The target is a DUF3489 domain-containing protein from Sphingorhabdus sp.

Target sequence: MTNNTKSKSSTEKTAMPKAISTKHQQVIDLLTRDNGATLEEMSSLGNWLPHSTRAFMSVLKKKGFAINSEKVGDVRRYRIVATGTA

Starting nanobody, numbered sequentially along the chain: QVQLQESGGGLVQAGGSLRLSCAASGRVDVIIIMGWYRQAPGKERELVATILGSRLKNYADSVRGRFTIARDNAKNTVYLQMNSLNPEDTAVYYCNARIFDEDRYDLYDYWGQGTQVTVSS

Predicted starting complex, target first:
């Protein structure tokens, strides 16, 4: 191994952990913006099908995250406004 | 899968300050929220502060304005700056990380072992 695929000129990658900004964390960062995110924005960033994006939001809601939505023009935007408590 | 190591606790006089640190290791790439909870003797564990992703901070009313949570993404570490401490802040402080497990499609909590903070009057 080493190295799975592509880094810039290499055939494989190291085993070093990535920065903590994964696809899920990147989608969370969109959801925490003042204007939130649409389903399409989250799905494109995560490289997910829309149903996977909805399922991720459902998991967050089940765990106590407050996710509001608002229609802005013809699209719905989602926003995390609070986290759950233990 | 995720290990959390707290540090920074100790004894401090009322009005003083402390900074707690919690370093995460292991599968840190799956952590979506980190935070601090505390438990005083004879009481239930309560939320102190959380940080979701890189932006959304939440604080218990009892610490708002005195405590600040911050996250250093490069070090996988979260901090709790505690100012204007009073005896009611005396507790064991626990670091928490919530991870998203793609295989189970669910969130799971991991906890540190806790660090004692004692505020004398």
């Amino acid at each position: 191994m080493t190295n799975n695929t592509k880094s810039k000129s290499s055939t494989e990658k190291t085993a070093m952990p990535k920065a903590i900004s994964t696809k899920h964390q990147q989608v969370i960062d969109l959801l925490t913006r003042d204007n939130g995110a649409t389903l399409e924005e989250m799905s494109s960033l995560g490289n997910w099908l829309p149903h996977s994006t909805r399922a991720f939001m459902s998991v967050l809601k089940k765990k106590g995250f407050a996710i509001n939505s608002e229609k802005v023009g013809d699209v719905r935007r989602y926003r995390i406004v609070a986290t759950g408590t233990a | 899968q995720v290990q959390l190591q707290e540090s920074g606790g100790g004894l401090v006089q009322a009005g003083g300050s402390l900074r707690l640190s919690c370093a995460a290791s292991g599968r840190v790439d799956v952590i979506i929220i980190m935070g601090w909870y505390r438990q005083a003797p004879g009481k239930e564990r309560e939320l102190v502060a959380t940080i979701l992703g890189s932006r959304l901070k939440n604080y218990a009313d009892s610490v708002r304005g005195r405590f600040t949570i911050a996250r250093d993404n490069a070090k996988n570490t979260v901090y709790l700056q505690m100012n204007s401490l009073n005896p009611e802040d005396t507790a064991v402080y626990y670091c928490n990380a919530r991870i998203f497990d793609e295989d189970r499609y669910d969130l799971y909590d991991y906890w540190g072992q806790g660090t004692q903070v004692t505020v004398s009057s």

All structures and effects described here come from computation, not from experiment.

## Mutant 1

With p.Ile31Lys + p.Asp106Lys in the binder, predicted affinity falls relative to the starting design, our first incumbent. The substitutions add positive charge to CDR1 and CDR3, but neither design can be placed reliably on the target, so contacts cannot explain the drop.

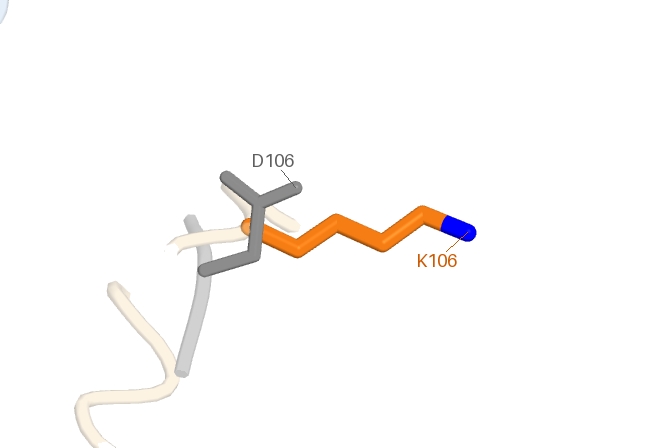
Close-up of p.Asp106Lys with the old binder laid onto the new pose, the old side chain gray and the new orange; target residues, blue in close-ups, are too distant to draw here. Each close-up shows one of several predicted models, with close polar atoms joined by dashes; the description keeps to bonds found in a majority of the models.

## Mutant 2

The pair p.Leu56Trp + p.Leu107Tyr underperforms in silico. Two binder leucines, in CDR2 and CDR3, become larger aromatics. Extra ring surface generally helps only where there is room for it, and the binding mode remains too uncertain to judge the fit.

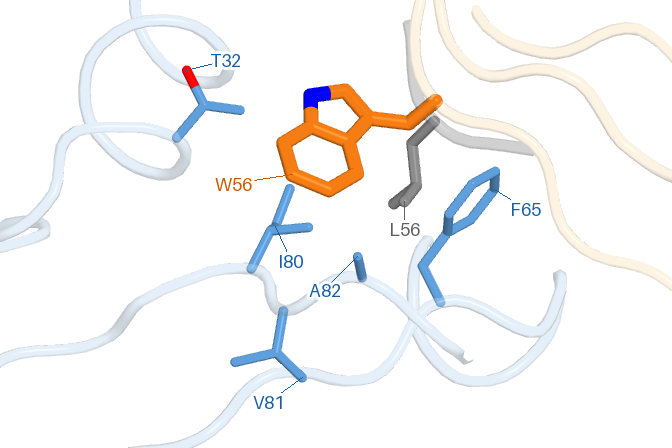
p.Leu56Trp with target Thr32, Phe65, Ile80, Val81 and Ala82, the old binder laid onto the new pose.

## Mutant 3

After p.Ser54Lys + p.Tyr105Leu, predicted affinity is about the same, and the incumbent stays. CDR2 gains a charge and CDR3 trades an aromatic side chain for an aliphatic one, yet no dependable pose emerges.

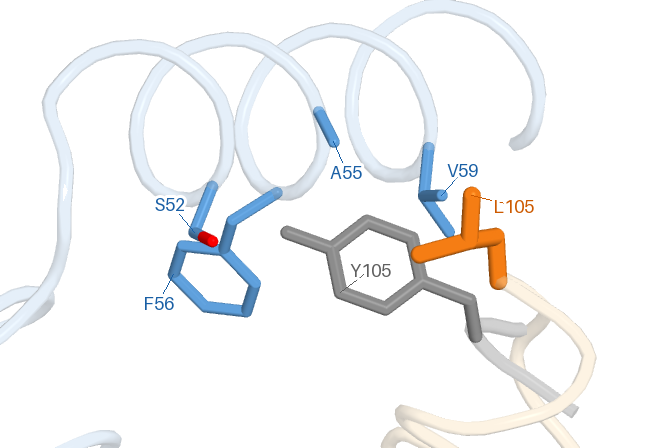
p.Tyr105Leu with target Ser52, Ala55, Phe56 and Val59.

## Mutant 4

For p.Ile33Leu + p.Leu52Gly, the predicted effect is negative. The first substitution only moves a branch point in CDR1, while the second removes a whole side chain from CDR2. Lost hydrophobic surface is a possible cause, though there is no trustworthy interface to check.

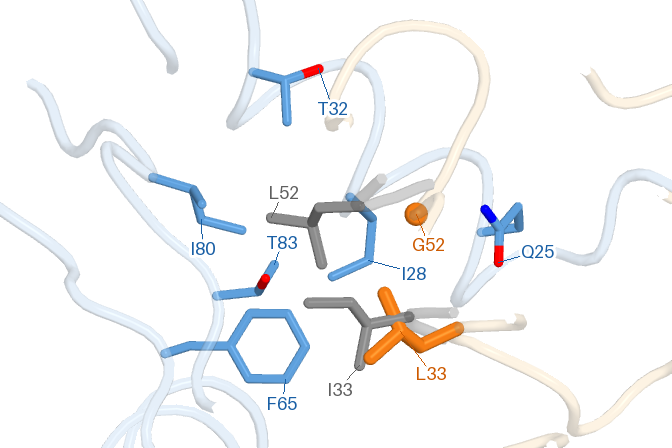
p.Ile33Leu + p.Leu52Gly with target Gln25, Ile28, Thr32, Phe65, Ile80 and Thr83.

## Mutant 5

The combination p.Ile31Val + p.Phe100His + p.Asp106Gly is predicted to impair binding. It shortens a CDR1 side chain and gives CDR3 a more polar ring and a flexible glycine. Placement on the target is still unresolved, as is the cause.

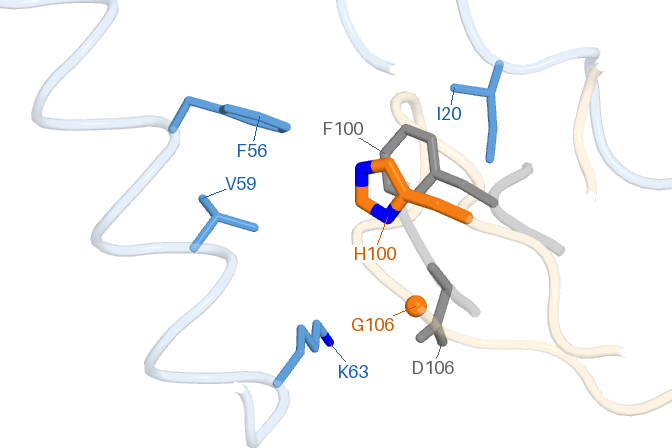
p.Phe100His + p.Asp106Gly with target Ile20, Phe56, Val59 and Lys63, the old binder laid onto the new pose.

## Mutant 6

The predicted effect of p.Leu52Ile + p.Tyr105Gly is roughly neutral, so the starting design remains the incumbent. Binder Tyr105 has now been replaced twice without evident cost. It may contribute little in this poorly defined complex, although the accompanying substitutions could mask an effect.

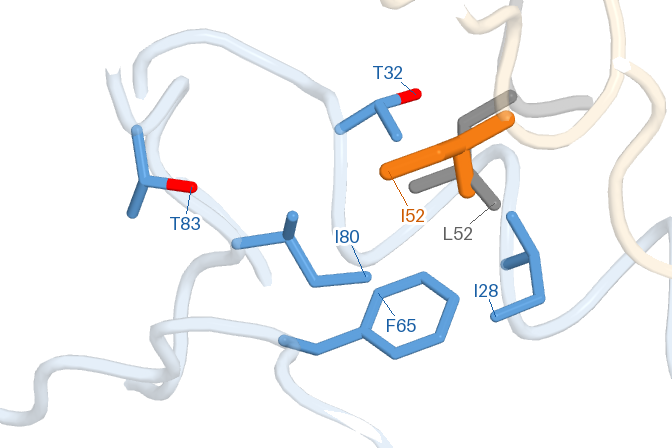
p.Leu52Ile with target Ile28, Thr32, Phe65, Ile80 and Thr83.

## Mutant 7

With p.Asn58Tyr + p.Glu102Leu + p.Tyr105Phe, predicted affinity rises sharply, and this mutant becomes the incumbent. For the first time there is a well-defined pose to read. In CDR3, Leu102 rests against target His24, and Phe105 covers Ala55, Phe56 and Val59 on a target helix. Tyr58, in CDR2, makes no consistent contact.

Removing a charge and a hydroxyl plausibly makes CDR3 cheaper to bury, because polar groups must give up water on entering an interface. The three substitutions arrive together, however, so none can take sole credit.

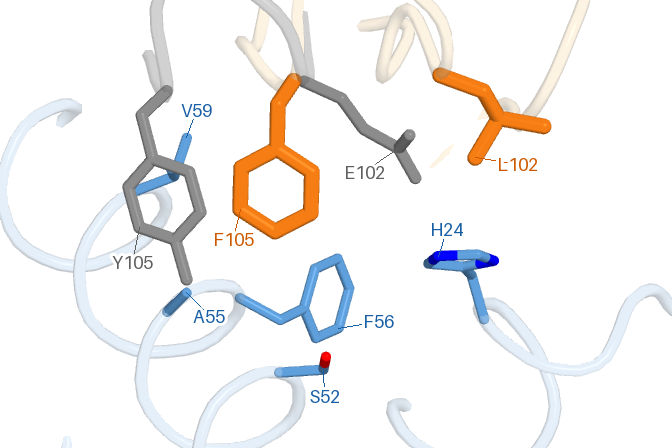
p.Glu102Leu + p.Tyr105Phe with target His24, Ser52, Ala55, Phe56 and Val59, the old binder laid onto the new pose.

## Mutant 8

The set p.Val30Ala + p.Ile33Ser + p.Leu102Gly underperforms badly in silico. In the incumbent, binder Val30 and Leu102 both touch target His24, while binder Ile33 lies against target Phe65 and Thr83. None of the smaller replacements holds a contact.

The pose shifts, and binder Ile32, Arg98 and Phe100 lose contacts too. Binder Leu47 and Thr50 reach target Thr85 and Thr83, respectively, but this apparently cannot repay the lost nonpolar packing.

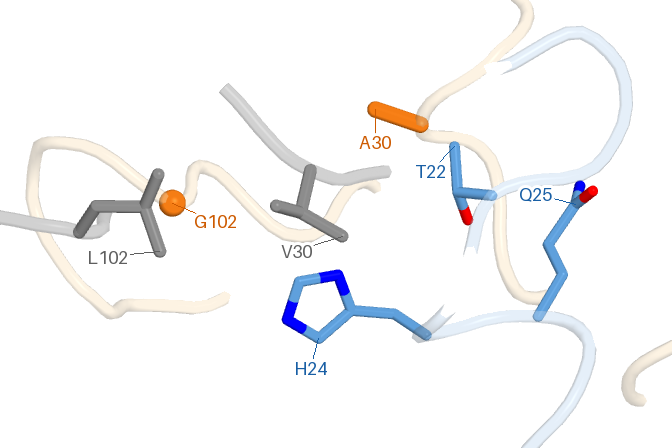
p.Val30Ala + p.Leu102Gly with target Thr22, His24 and Gln25.

## Mutant 9

Predicted affinity for p.Leu56Ala + p.Phe105Pro falls steeply. The incumbent sets Leu56 against target Thr32 and its Phe105 against the target helix, whereas the mutant has no credible pose at all. Alanine has less reach than leucine, and proline both removes the aromatic ring and constrains the backbone. Either could undermine the interface.

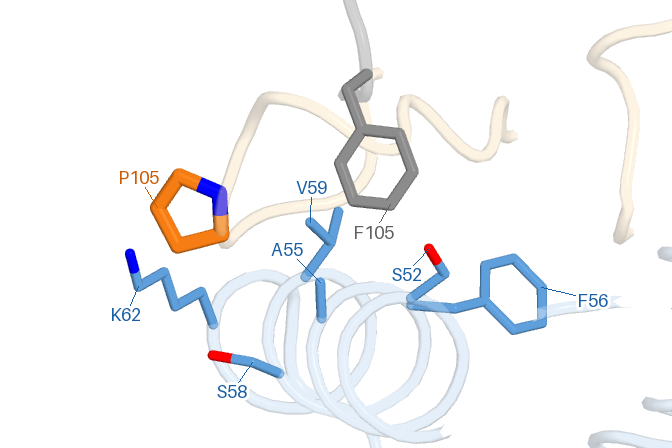
p.Phe105Pro with target Ser52, Ala55, Phe56, Ser58, Val59 and Lys62, the mutant laid onto the earlier pose.

## Mutant 10

For p.Leu52Ile + p.Leu102Glu + p.Phe105Tyr, the predicted effect is strongly negative. Binder Leu52 spans target Ile28, Thr32, Phe65, Ile80 and Thr83; in the shifted pose, isoleucine keeps only Phe65. Its branch sits closer to the backbone, which may suit this patch less well.

Binder Glu102 hydrogen-bonds to target His24, and binder Tyr105 to the backbone of target Ser52 and Phe56, with both retaining their packing. Notice that added hydrogen bonds need not improve a design: they may merely replace bonds to water.

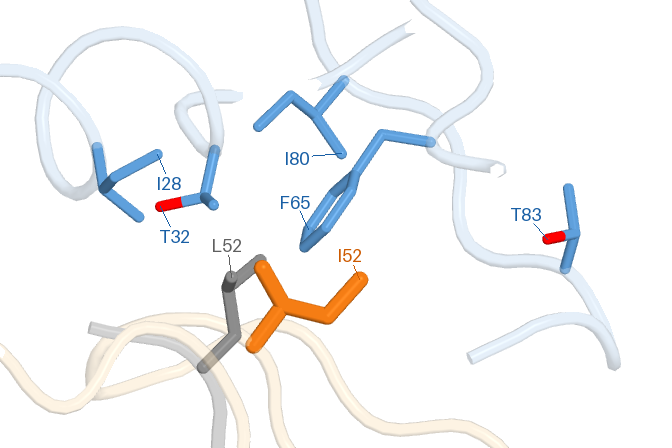
p.Leu52Ile with target Ile28, Thr32, Phe65, Ile80 and Thr83.

## Mutant 11

The pair p.Ile33Ser + p.Lys57Pro is predicted to improve binding and is carried forward. Binder Ser33 keeps the contact with target Phe65 but loses Thr83. In CDR2, Pro57 just grazes target Ala82, where lysine had no lasting partner.

The pose also moves. Binder Ile32, Leu47 and Leu56 gain target Leu60, Gly84 and Ala82, respectively, while binder Leu52 and Arg98 give up some contacts. Proline may favor a useful loop shape, but its effect cannot be separated from the serine's.

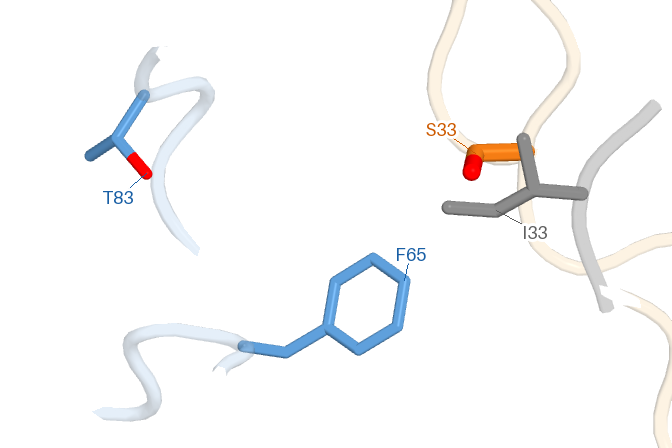
p.Ile33Ser with target Phe65 and Thr83.

## Mutant 12

With p.Ser54Gly + p.Leu102Asn, predicted affinity falls far below the new incumbent's. Binder Ser54 hydrogen-bonds to target Asp29 through both backbone and side chain, and glycine keeps neither interaction. Binder Asn102 exchanges packing on target His24 for a hydrogen bond.

In CDR1, Val30, Ile32 and Ser33 also lose packing, although binder Leu52 and Phe100 gain some. The cost could lie in the missing polar anchor, the lost leucine or both.

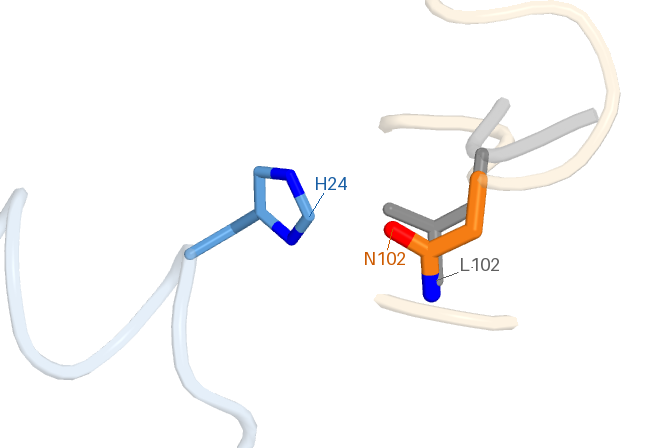
p.Leu102Asn with target His24.

## Mutant 13

The mutant p.Ser33Ile + p.Asp109Glu outperforms the incumbent in silico and replaces it. The restored binder Ile33 touches target Phe65, as serine did, and neither acid at CDR3 position 109 engages the target steadily. Elsewhere, binder Leu107 gains target Leu60, while binder Tyr58 leaves target Ala82.

Isoleucine may be the better partner for an aromatic ring, but exchanges in both directions at binder position 33 have now accompanied gains. An indirect effect of Glu109 on CDR3 is also possible.

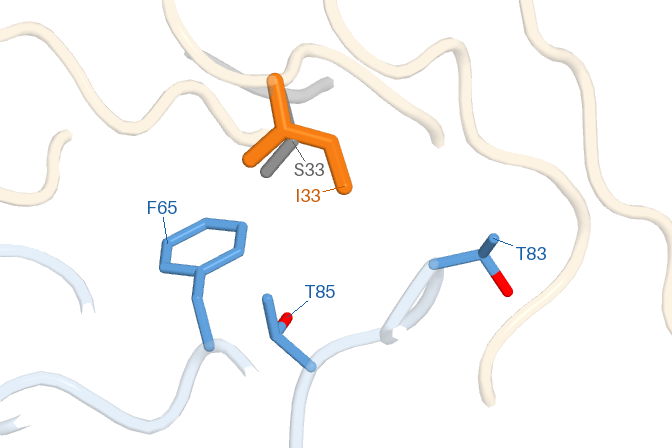
p.Ser33Ile with target Phe65, Thr83 and Thr85.

## Mutant 14

Together, p.Ile33Pro + p.Leu52Ile + p.Leu102Pro are predicted to impair binding severely. The prolines keep their respective contacts with target Phe65 and His24, and binder Pro33 adds target Ala86. Binder Ile52 holds target Phe65 and Ile80 but loses Thr32.

As the pose shifts, target Gln25 loses its packing with binder Val30 and its hydrogen bonds to binder Arg71 and the Ile31 backbone. The prolines may distort the loops, so always look beyond the substituted residues.

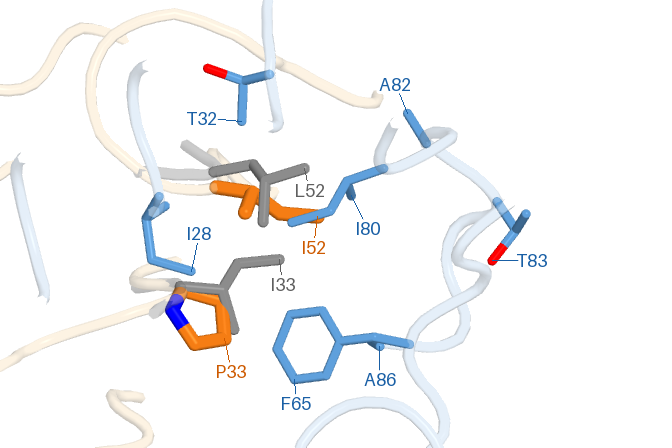
p.Ile33Pro + p.Leu52Ile with target Ile28, Thr32, Phe65, Ile80, Ala82, Thr83 and Ala86.

## Mutant 15

Under p.Leu102Thr + p.Phe105Tyr, predicted affinity falls. The shorter binder Thr102 only brushes target His24, against which leucine packed. Binder Tyr105 keeps the ring's helix contacts and again bonds to the backbone of target Ser52 and Phe56.

Binder Phe100 picks up target His24, but binder Ile31 loses its bond to target Gln25, and binder Leu107 parts from target Leu60. These losses and the thinner packing at binder position 102 seem to outweigh the new bonds.

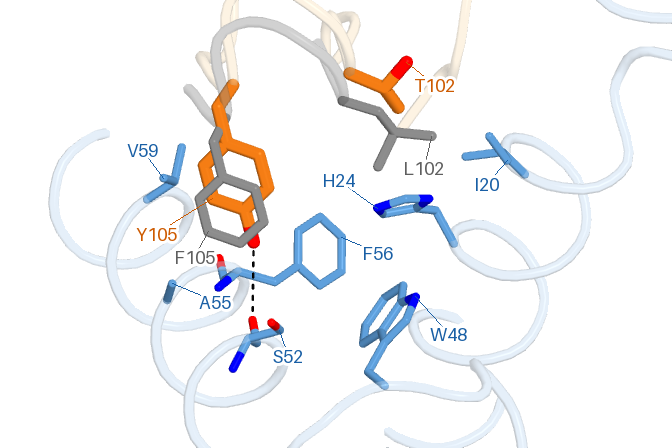
p.Leu102Thr + p.Phe105Tyr with target Ile20, His24, Trp48, Ser52, Ala55, Phe56 and Val59.

## Mutant 16

The predicted effect of p.Leu102Glu + p.Phe105Tyr + p.Glu109Asp is large and negative. With CDR3 back at its starting sequence, the defined contacts with target His24, Ala55, Phe56 and Val59 give way to an uncertain placement. Binder Pro57 and Tyr58 are still present, so those two alone are insufficient to settle the modelled pose. The CDR3 substitutions matter as a group.

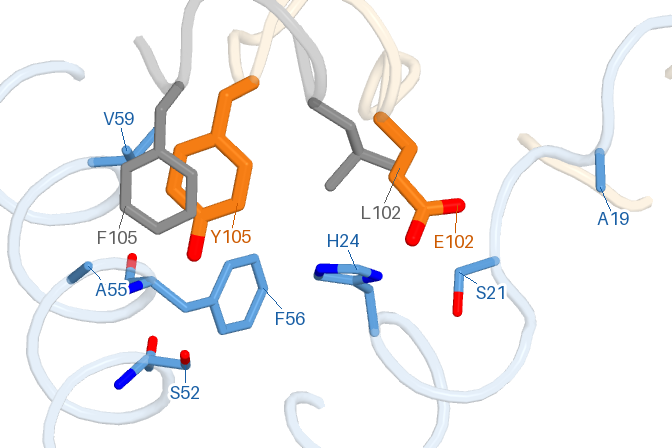
p.Leu102Glu + p.Phe105Tyr with target Ala19, Ser21, His24, Ser52, Ala55, Phe56 and Val59.

## Mutant 17

The pair p.Ile33Ser + p.Arg98Ile underperforms in silico. Binder Ser33 still touches target Phe65. In CDR3, Ile98 packs against target Lys63 and Phe65, but its side chain cannot reproduce arginine's hydrogen bond to the Lys63 backbone. The salt bridge from binder Asp106 to that lysine also disappears.

Binder Val30, Tyr58 and Phe100 gain packing, apparently too little to compensate. Polar contacts may therefore be valuable at target Lys63, though the serine could share the blame.

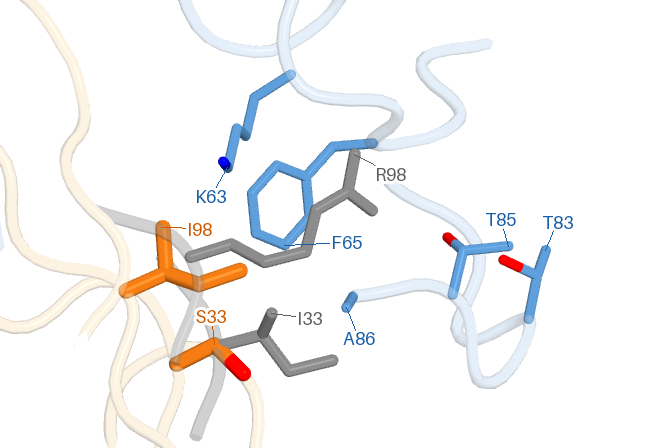
p.Ile33Ser + p.Arg98Ile with target Lys63, Phe65, Thr83, Thr85 and Ala86.

## What the predictions favor

The best design overall is mutant 13, which differs from the start by p.Lys57Pro + p.Asn58Tyr + p.Glu102Leu + p.Tyr105Phe + p.Asp109Glu. Its predicted affinity is far higher, and its interface is modelled with confidence.

Final sequence: QVQLQESGGGLVQAGGSLRLSCAASGRVDVIIIMGWYRQAPGKERELVATILGSRLPYYADSVRGRFTIARDNAKNTVYLQMNSLNPEDTAVYYCNARIFDLDRFDLYEYWGQGTQVTVSS

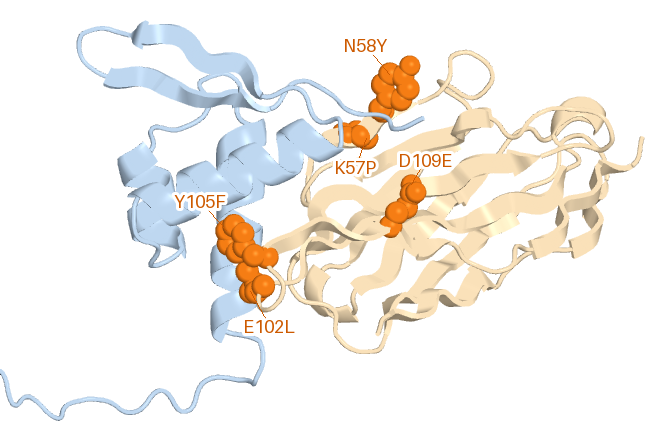
The whole final complex, with the target pale blue, the binder pale orange and side chains that differ from the start as orange spheres.

The predictions favor a broad nonpolar binder surface. In CDR3, that means leucine at 102 against target His24 and phenylalanine at 105 against target Ala55, Phe56 and Val59, with binder Phe100 sharing that helix. Binder Ile32, Ile33, Leu52 and Leu107 gather around target Phe65, and binder Leu56 covers target Thr32.

They also favor keeping specific polar anchors: binder Ser54 to target Asp29, binder Arg71 and the Ile31 backbone to target Gln25, and binder Arg98 and Asp106 to target Lys63. Binder Pro57, Tyr58 and Glu109 accompany gains, but their individual roles are unresolved.

Every mutant combines substitutions, so preferences at single positions are inferences. With that limit, the predictions argue against small, polar or proline replacements for binder Leu102, proline at 105, and glycine or isoleucine at 52. They give no support to restoring tyrosine at 105 for its hydrogen bonds, or to trading the polar anchors for extra packing.